# Variants of a minibinder against Enterococcus faecalis EbsC

The target is EbsC, a putative Cys-tRNA(Pro)/Cys-tRNA(Cys) deacylase from Enterococcus faecalis. Its site spans strands, loops and helices, and offers nonpolar side chains, charged groups and accessible backbone.

Target sequence: MAKKKTQQKTNAMRMVEQHKVPYKEYEFAWSEDHLSAESVAESLGIEKGRIFKTLVTVGNKTGPVVAVIPGNQELDLKKLAKASGNKKVEMLHLKDLEATTGYIRGGCSPIGMKKQFPTYLAEEAQQYSAIIVSAGKRGMQIELAPEAILSLTNGQFAEITTKE

Starting 74-residue binder: QKLSREYSSEEMNAINFFFQDFDNSHHSASDMDNPKIRRRLVRQLLDFLRNSRMGFGVTLTDDDAVDVFRRYLD

All structures and changes in binding described here come from computation, not laboratory measurement. Each variant is built on the template, the best design up to that point, and all mutations are in the binder.

## 1. Asn13Ile + Asn16Thr + His26Trp

In helix 1, Asn13 touches target Leu77, Glu90 and Met91, and Asn16 touches target His93; they hydrogen-bond to the target backbone at Met91 and Leu94, respectively. Loop residue His26 meets target Trp30. Grafting these mutations onto the template is predicted to loosen its grip greatly.

No reliable binding pose emerges, and the template stays. Losing the asparagines' hydrogen bonds is a plausible cause, although the mutations cannot be separated.

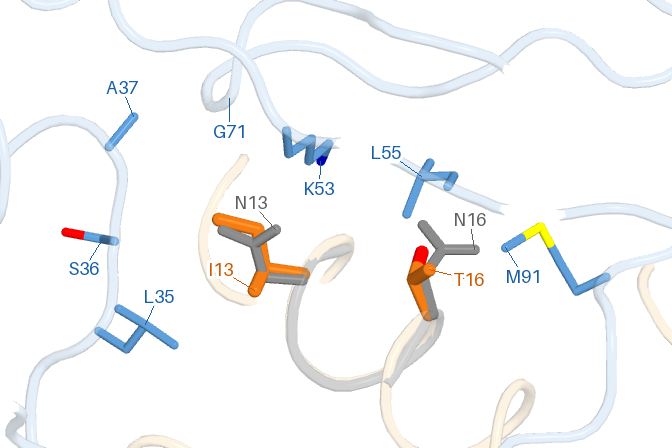
Asn13Ile and Asn16Thr, with the old binder overlaid on the new pose: old side chains gray, new ones orange, and target residues, including Lys53, Leu55 and Met91, blue. Throughout, dashed lines are the polar contacts of just the one model drawn; only those that persist from model to model count as bonds in the text.

## 2. Ser25Val

Ser25, in the loop after helix 1, rests against target Arg138. The computed verdict on Ser25Val is improved binding, and the variant becomes the template.

Val25 hydrogen-bonds through its backbone to target Arg105, while binder Tyr72 leaves target Leu94. That bond does not use the side chain, so valine may help indirectly, by shaping this version of the loop.

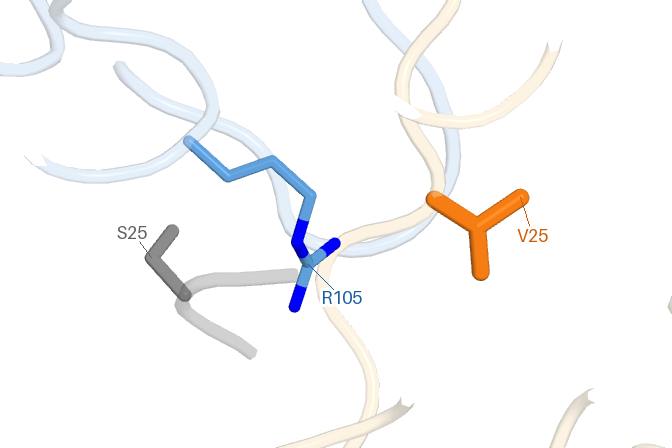
Ser25Val beside target Arg105, with the old binder overlaid on the new pose.

## 3. Val25Ser + His27Phe + Arg40Phe

Loop residues Val25 and His27 hydrogen-bond to target Arg105 and Glu32, respectively, and Arg40 in helix 3 pairs with target Asp33. The prediction flags these mutations as possibly neutral for affinity, and the template stays.

Ser25 touches target Arg138, Phe27 meets target Trp30 and Arg105, and Phe40 reaches target Leu35. New nonpolar contacts may offset the lost polar ones.

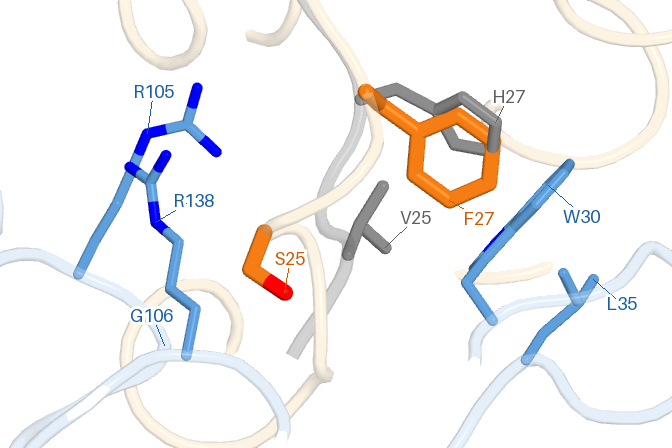
Overlay of Val25Ser and His27Phe near target Trp30, Leu35, Arg105 and Arg138.

## 4. Phe17Tyr + Phe56Arg

Phe17 in helix 1 lies against target Leu55, Glu74 and Met91; loop residue Phe56 has no persistent target contact. Under these mutations, predicted affinity goes up, and both are carried forward.

Tyr17 keeps the ring's contacts and adds target Leu75, hydrogen-bonding to its backbone. Arg56 makes no lasting contact, so the added hydroxyl is the likelier explanation, though it is not tested alone.

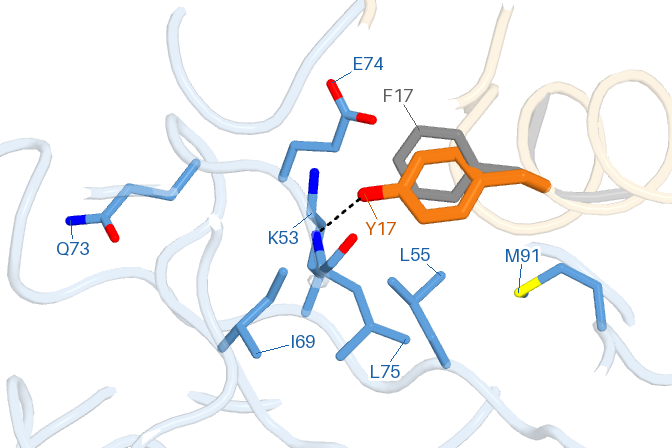
Phe17Tyr among target Leu55, Glu74, Leu75 and Met91.

## 5. Phe22Tyr + Arg71Tyr

The backbone of loop residue Phe22 bonds to target Arg105, while Arg71 in helix 4 has no regular target partner. Adding both tyrosines slightly improves the modelled grip, giving a new template.

Tyr22 retains the bond and touches target Leu35, and Tyr71 lies against target Lys95. Either added contact could account for the small gain.

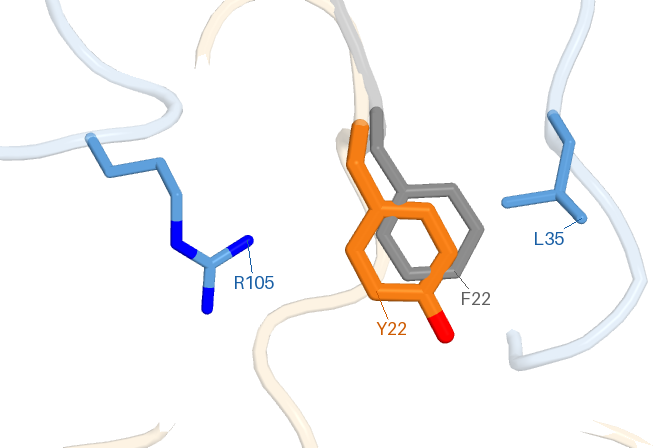
Phe22Tyr with target Leu35 and Arg105.

## 6. Met54Arg

Loop residue Met54 leans on target Leu77, and its backbone bonds to target Glu74. The predicted verdict on Met54Arg is reduced binding, so methionine stays.

Arg54 keeps both contacts and bonds to the backbone of target Leu75, but binder Tyr17 and Arg53 lose packing against target Glu74 and Thr162, respectively. A charged group probably suits the leucine surface less well than methionine, despite the extra bond.

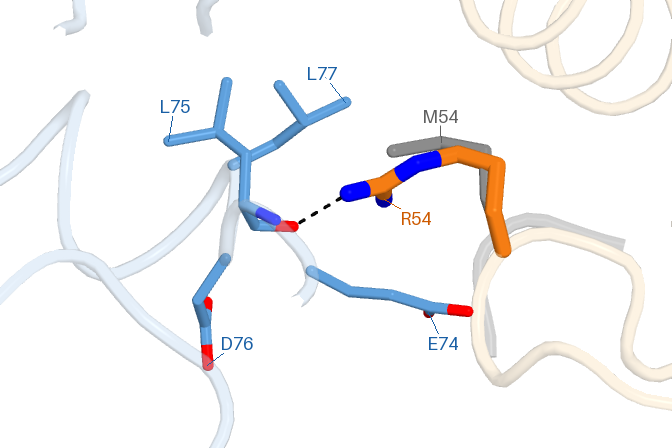
Met54Arg beside target Glu74, Leu75 and Leu77.

## 7. Gln20Val

Gln20 in helix 1 hydrogen-bonds to the target backbone at Val56 and Leu92. Gln20Val is flagged for a possible loss of predicted affinity and is not retained.

Val20 touches target Leu55 instead, and binder Phe19 loses target Leu94. Valine is short and lacks an amide, so its packing apparently cannot replace glutamine's bridge between backbone groups.

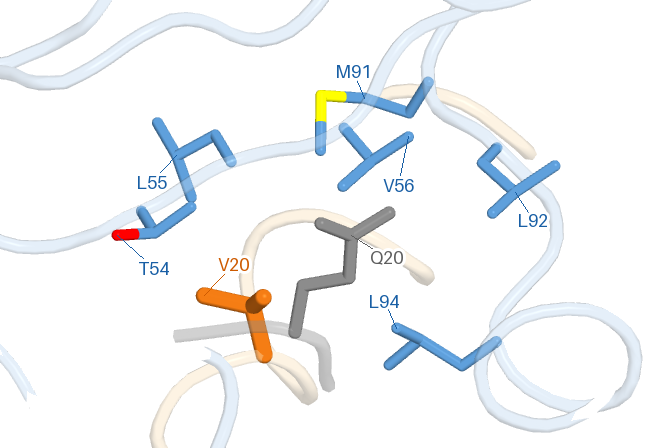
Gln20Val near target Leu55, Val56 and Leu92.

## 8. His27Phe + Lys36Arg + Arg40Phe

Loop residue His27 grazes target Glu32. In helix 3, Arg40 now forms a salt bridge with that glutamate, and Lys36 has no stable target contact. With these mutations, computed affinity rises, and all three enter the template.

Both phenylalanines settle against target Leu35, while Arg36 only brushes target Glu32. Binder Asp23 also bonds to the backbone of target Ala37, and binder Asp74 pairs with target Arg138. Covering the leucine with aromatic rings plausibly helps, but no single mutation can be credited.

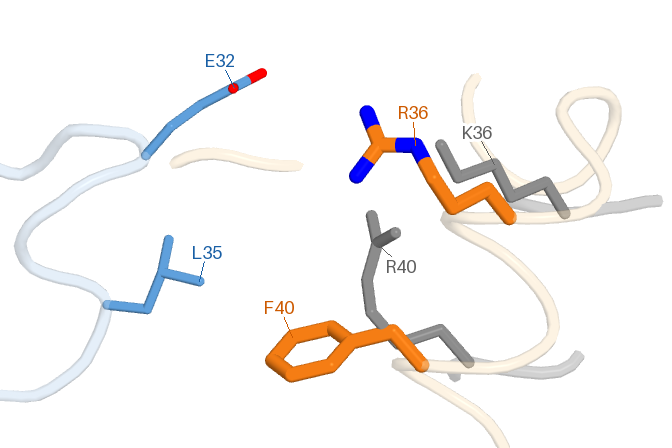
Arg40Phe and Lys36Arg with target Glu32 and Leu35.

## 9. Val25Ser

Val25 now sits against target Trp30 and Arg138. Grafting serine back onto the template leaves its predicted grip essentially unchanged, and valine stays.

Ser25 keeps target Arg138, while binder His26 picks up target Trp30 and binder Asn24 gains a bond to target Arg105. The loop seems able to compensate, suggesting that valine's earlier advantage depends on its surroundings.

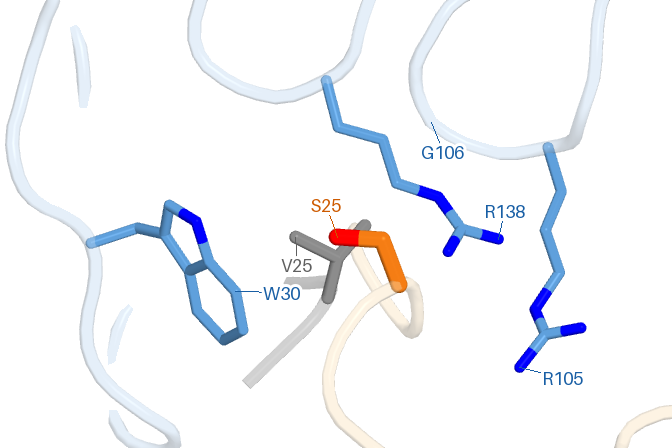
Val25Ser near target Trp30, Arg105 and Arg138.

## 10. Asp21Ser + His26Pro

Asp21 in helix 1 forms a salt bridge with target Lys53, and loop residue His26 touches target Ser31 and Leu35. The modelled verdict on the pair is about the same binding, so the template stands.

Ser21 hydrogen-bonds to the same lysine, and Pro26 meets target Trp30. These replacements may make up for the lost contacts.

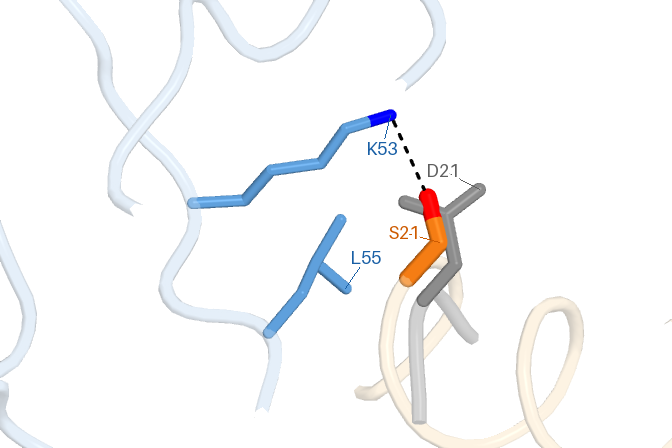
Asp21Ser with target Lys53 and Leu55.

## 11. Phe27Tyr + Tyr71Asp

Loop residue Phe27 contacts target Leu35, while Tyr71 in helix 4 engages target Lys95 through packing and a backbone hydrogen bond. The prediction flags a possible affinity loss, and neither mutation is kept.

Neither new residue holds a steady target contact. The hydroxyl may be unwelcome beside leucine, and aspartate, despite its complementary charge, may lack the surface to lie along lysine.

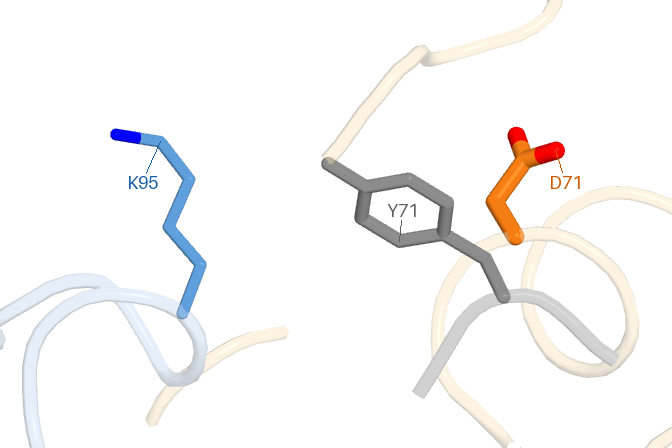
Tyr71Asp and target Lys95.

## 12. Val25Ser + Arg53Lys

Val25 touches target Trp30 and Arg138; loop residue Arg53 touches target Thr162 and bonds through its backbone to target Glu74. Under this pair, expected affinity goes down slightly, and the template stays.

Lys53 of the binder keeps those contacts and adds a salt bridge to target Glu164. Ser25 retains only target Arg138, and binder Asp23 loses target Trp30 and Ala37. These loop losses may outweigh the new bridge.

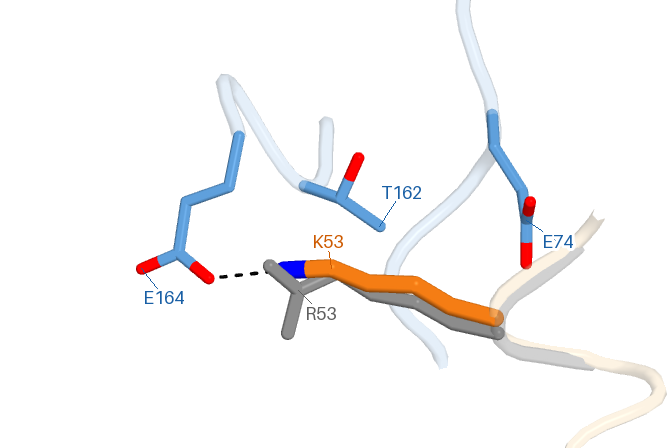
Arg53Lys with target Glu74, Thr162 and Glu164.

## 13. Asp21Ser + Val25Ser

Asp21 pairs with target Lys53, and Val25 rests on target Trp30 and Arg138. Placing both serines in the template leaves its computed grip about the same, and neither is adopted.

Ser21 makes only glancing contacts, whereas Ser25 touches target Trp30 and Arg105 and hydrogen-bonds to target Arg138. The salt bridge at position 21 again appears dispensable.

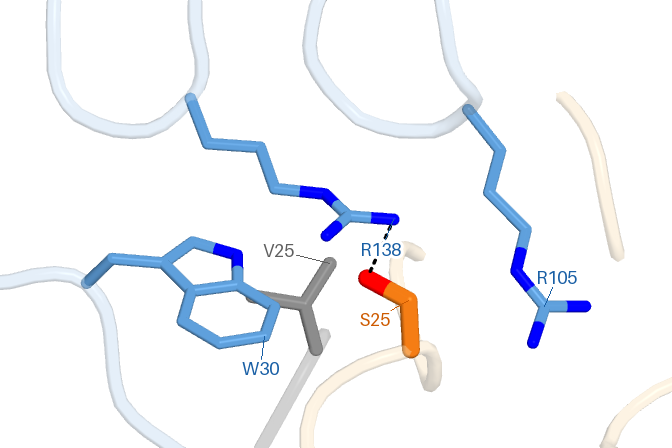
Overlay of Val25Ser beside target Trp30, Arg105 and Arg138.

## 14. Met54Tyr + Tyr72Phe

Met54 engages target Glu74 and Leu77, and Tyr72 in helix 4 touches target Leu94. The computed verdict is weaker binding, leaving the template in place.

Phe72 preserves its contact. Tyr54 keeps target Leu77 and bonds to the backbone of target Leu75, but loses the bond to target Glu74. A bulky ring may displace this loop, although Tyr72Phe could also contribute.

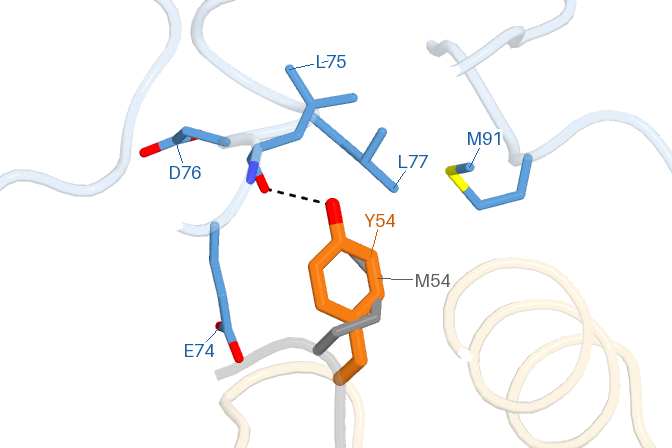
Met54Tyr near target Glu74, Leu75, Leu77 and Met91.

## 15. Val25Glu

Val25 contacts target Trp30 and Arg138, with target Arg105 nearby. Val25Glu draws a flag for a possible drop in predicted affinity and is set aside.

Glu25 forms a salt bridge with target Arg105 and a backbone bond to target Arg138, but leaves the tryptophan. Binder Tyr22 and Asp23 lose their bonds to target Arg105 and Ala37, respectively, so accommodating the charge may disturb the loop.

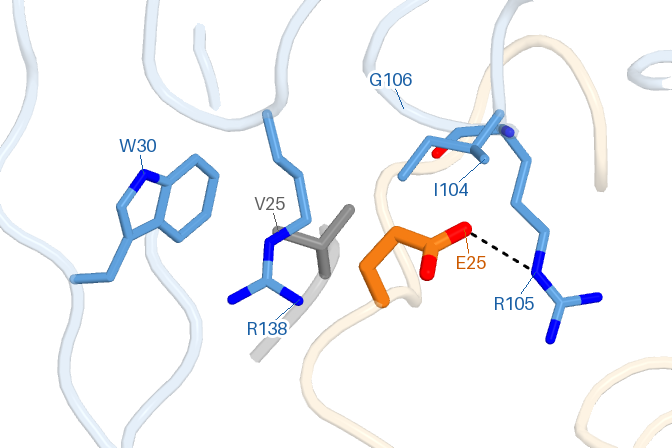
Val25Glu among target Trp30, Arg105 and Arg138.

## 16. Arg53Lys + Tyr72Leu

Arg53 contacts target Glu74 and Thr162, and Tyr72 meets target Leu94. Under these mutations, modelled affinity holds steady, and the template is retained.

Both replacements preserve these contacts, and the lysine again pairs with target Glu164 without evident net benefit. Position 72 seems not to require a ring.

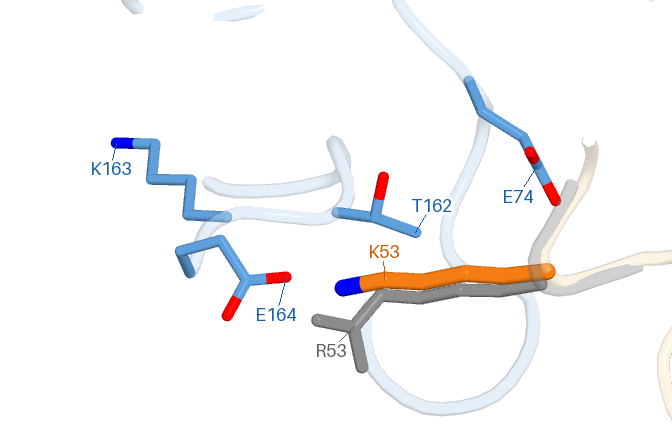
Arg53Lys beside target Glu74, Thr162 and Glu164.

## 17. Met54Gly

Met54 supplies packing against target Leu77 and a backbone bond to target Glu74. Grafting Met54Gly onto the template loosens its predicted grip, so methionine remains.

Gly54 keeps the bond but loses the leucine contact. This suggests that the nonpolar side chain matters, although glycine's flexibility may add to the cost.

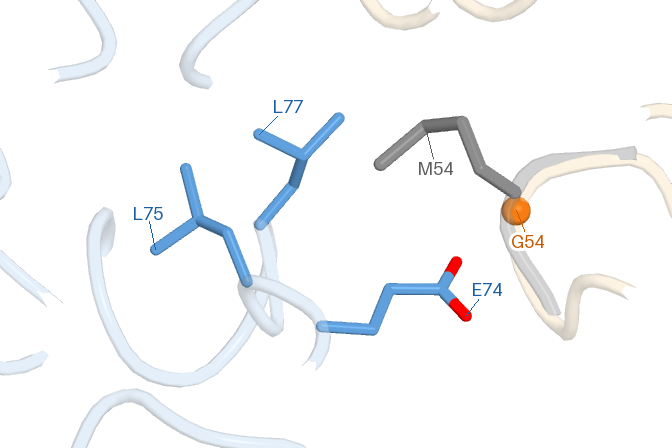
Met54Gly with target Glu74, Leu75 and Leu77.

## 18. Val25Glu + Ser52His

Val25 lies against target Trp30 and Arg138, while loop residue Ser52 only skims target Glu74. The verdict on the pair is a predicted reduction in binding, and neither is kept.

His52 rests on that glutamate, and Glu25 keeps valine's partners while forming a salt bridge with target Arg138. Binder Tyr22 and Asp23 lose the same bonds as with Val25Glu alone, again suggesting a disturbed loop.

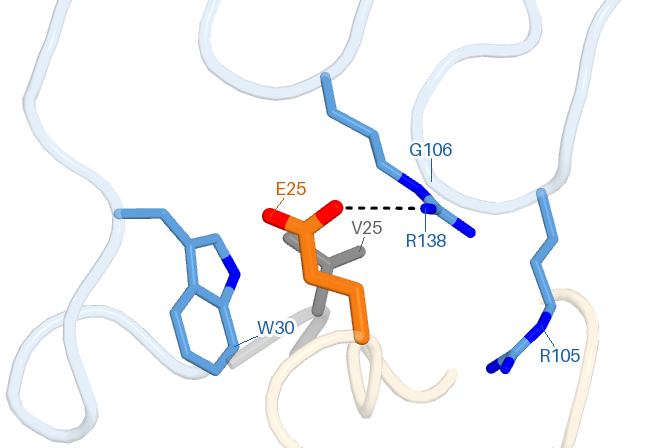
Val25Glu near target Trp30, Arg105, Gly106 and Arg138.

## Final design and target preferences

The best design is variant 8, which carries Phe17Tyr + Phe22Tyr + Ser25Val + His27Phe + Lys36Arg + Arg40Phe + Phe56Arg + Arg71Tyr. It is predicted to bind far better than the starting binder, with a confidently modelled interface.

Final sequence: QKLSREYSSEEMNAINYFFQDYDNVHFSASDMDNPRIRRFLVRQLLDFLRNSRMGRGVTLTDDDAVDVFRYYLD

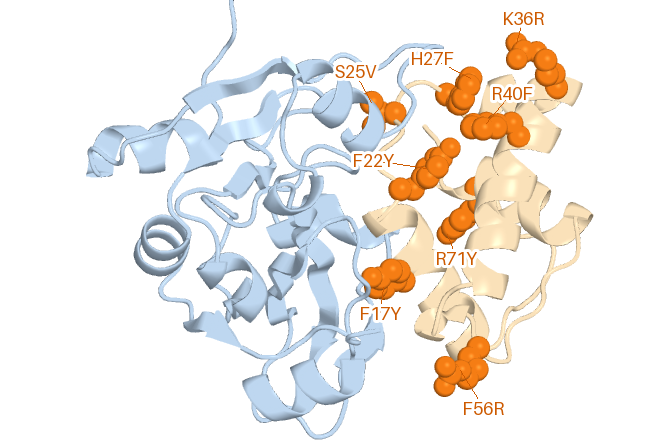
The final complex, with the target pale blue, the binder pale orange and side chains that differ from the start as orange spheres.

The predictions favor a first helix that hydrogen-bonds to the target backbone, using amides at positions 13, 16 and 20 and a tyrosine at 17. Of these, only Gln20 is tested alone. They also favor nonpolar cover for the target's leucines: Met54 on target Leu77, Phe27 and Phe40 on target Leu35, and Phe19 with tyrosine or leucine at 72 on target Leu94. An aromatic residue at 71, beside target Lys95, may add a little.

Serine is tolerated at binder positions 21 and 25 in the final background, as is proline at 26 alongside Ser21. The predictions disfavor valine at 20, glutamate at 25, and arginine or glycine at 54. Variants that combine mutations also argue against tyrosine at 54, replacing both helix asparagines, and Phe27Tyr + Tyr71Asp. Overall, they favor preserving backbone hydrogen bonds and nonpolar packing over adding salt bridges at their expense.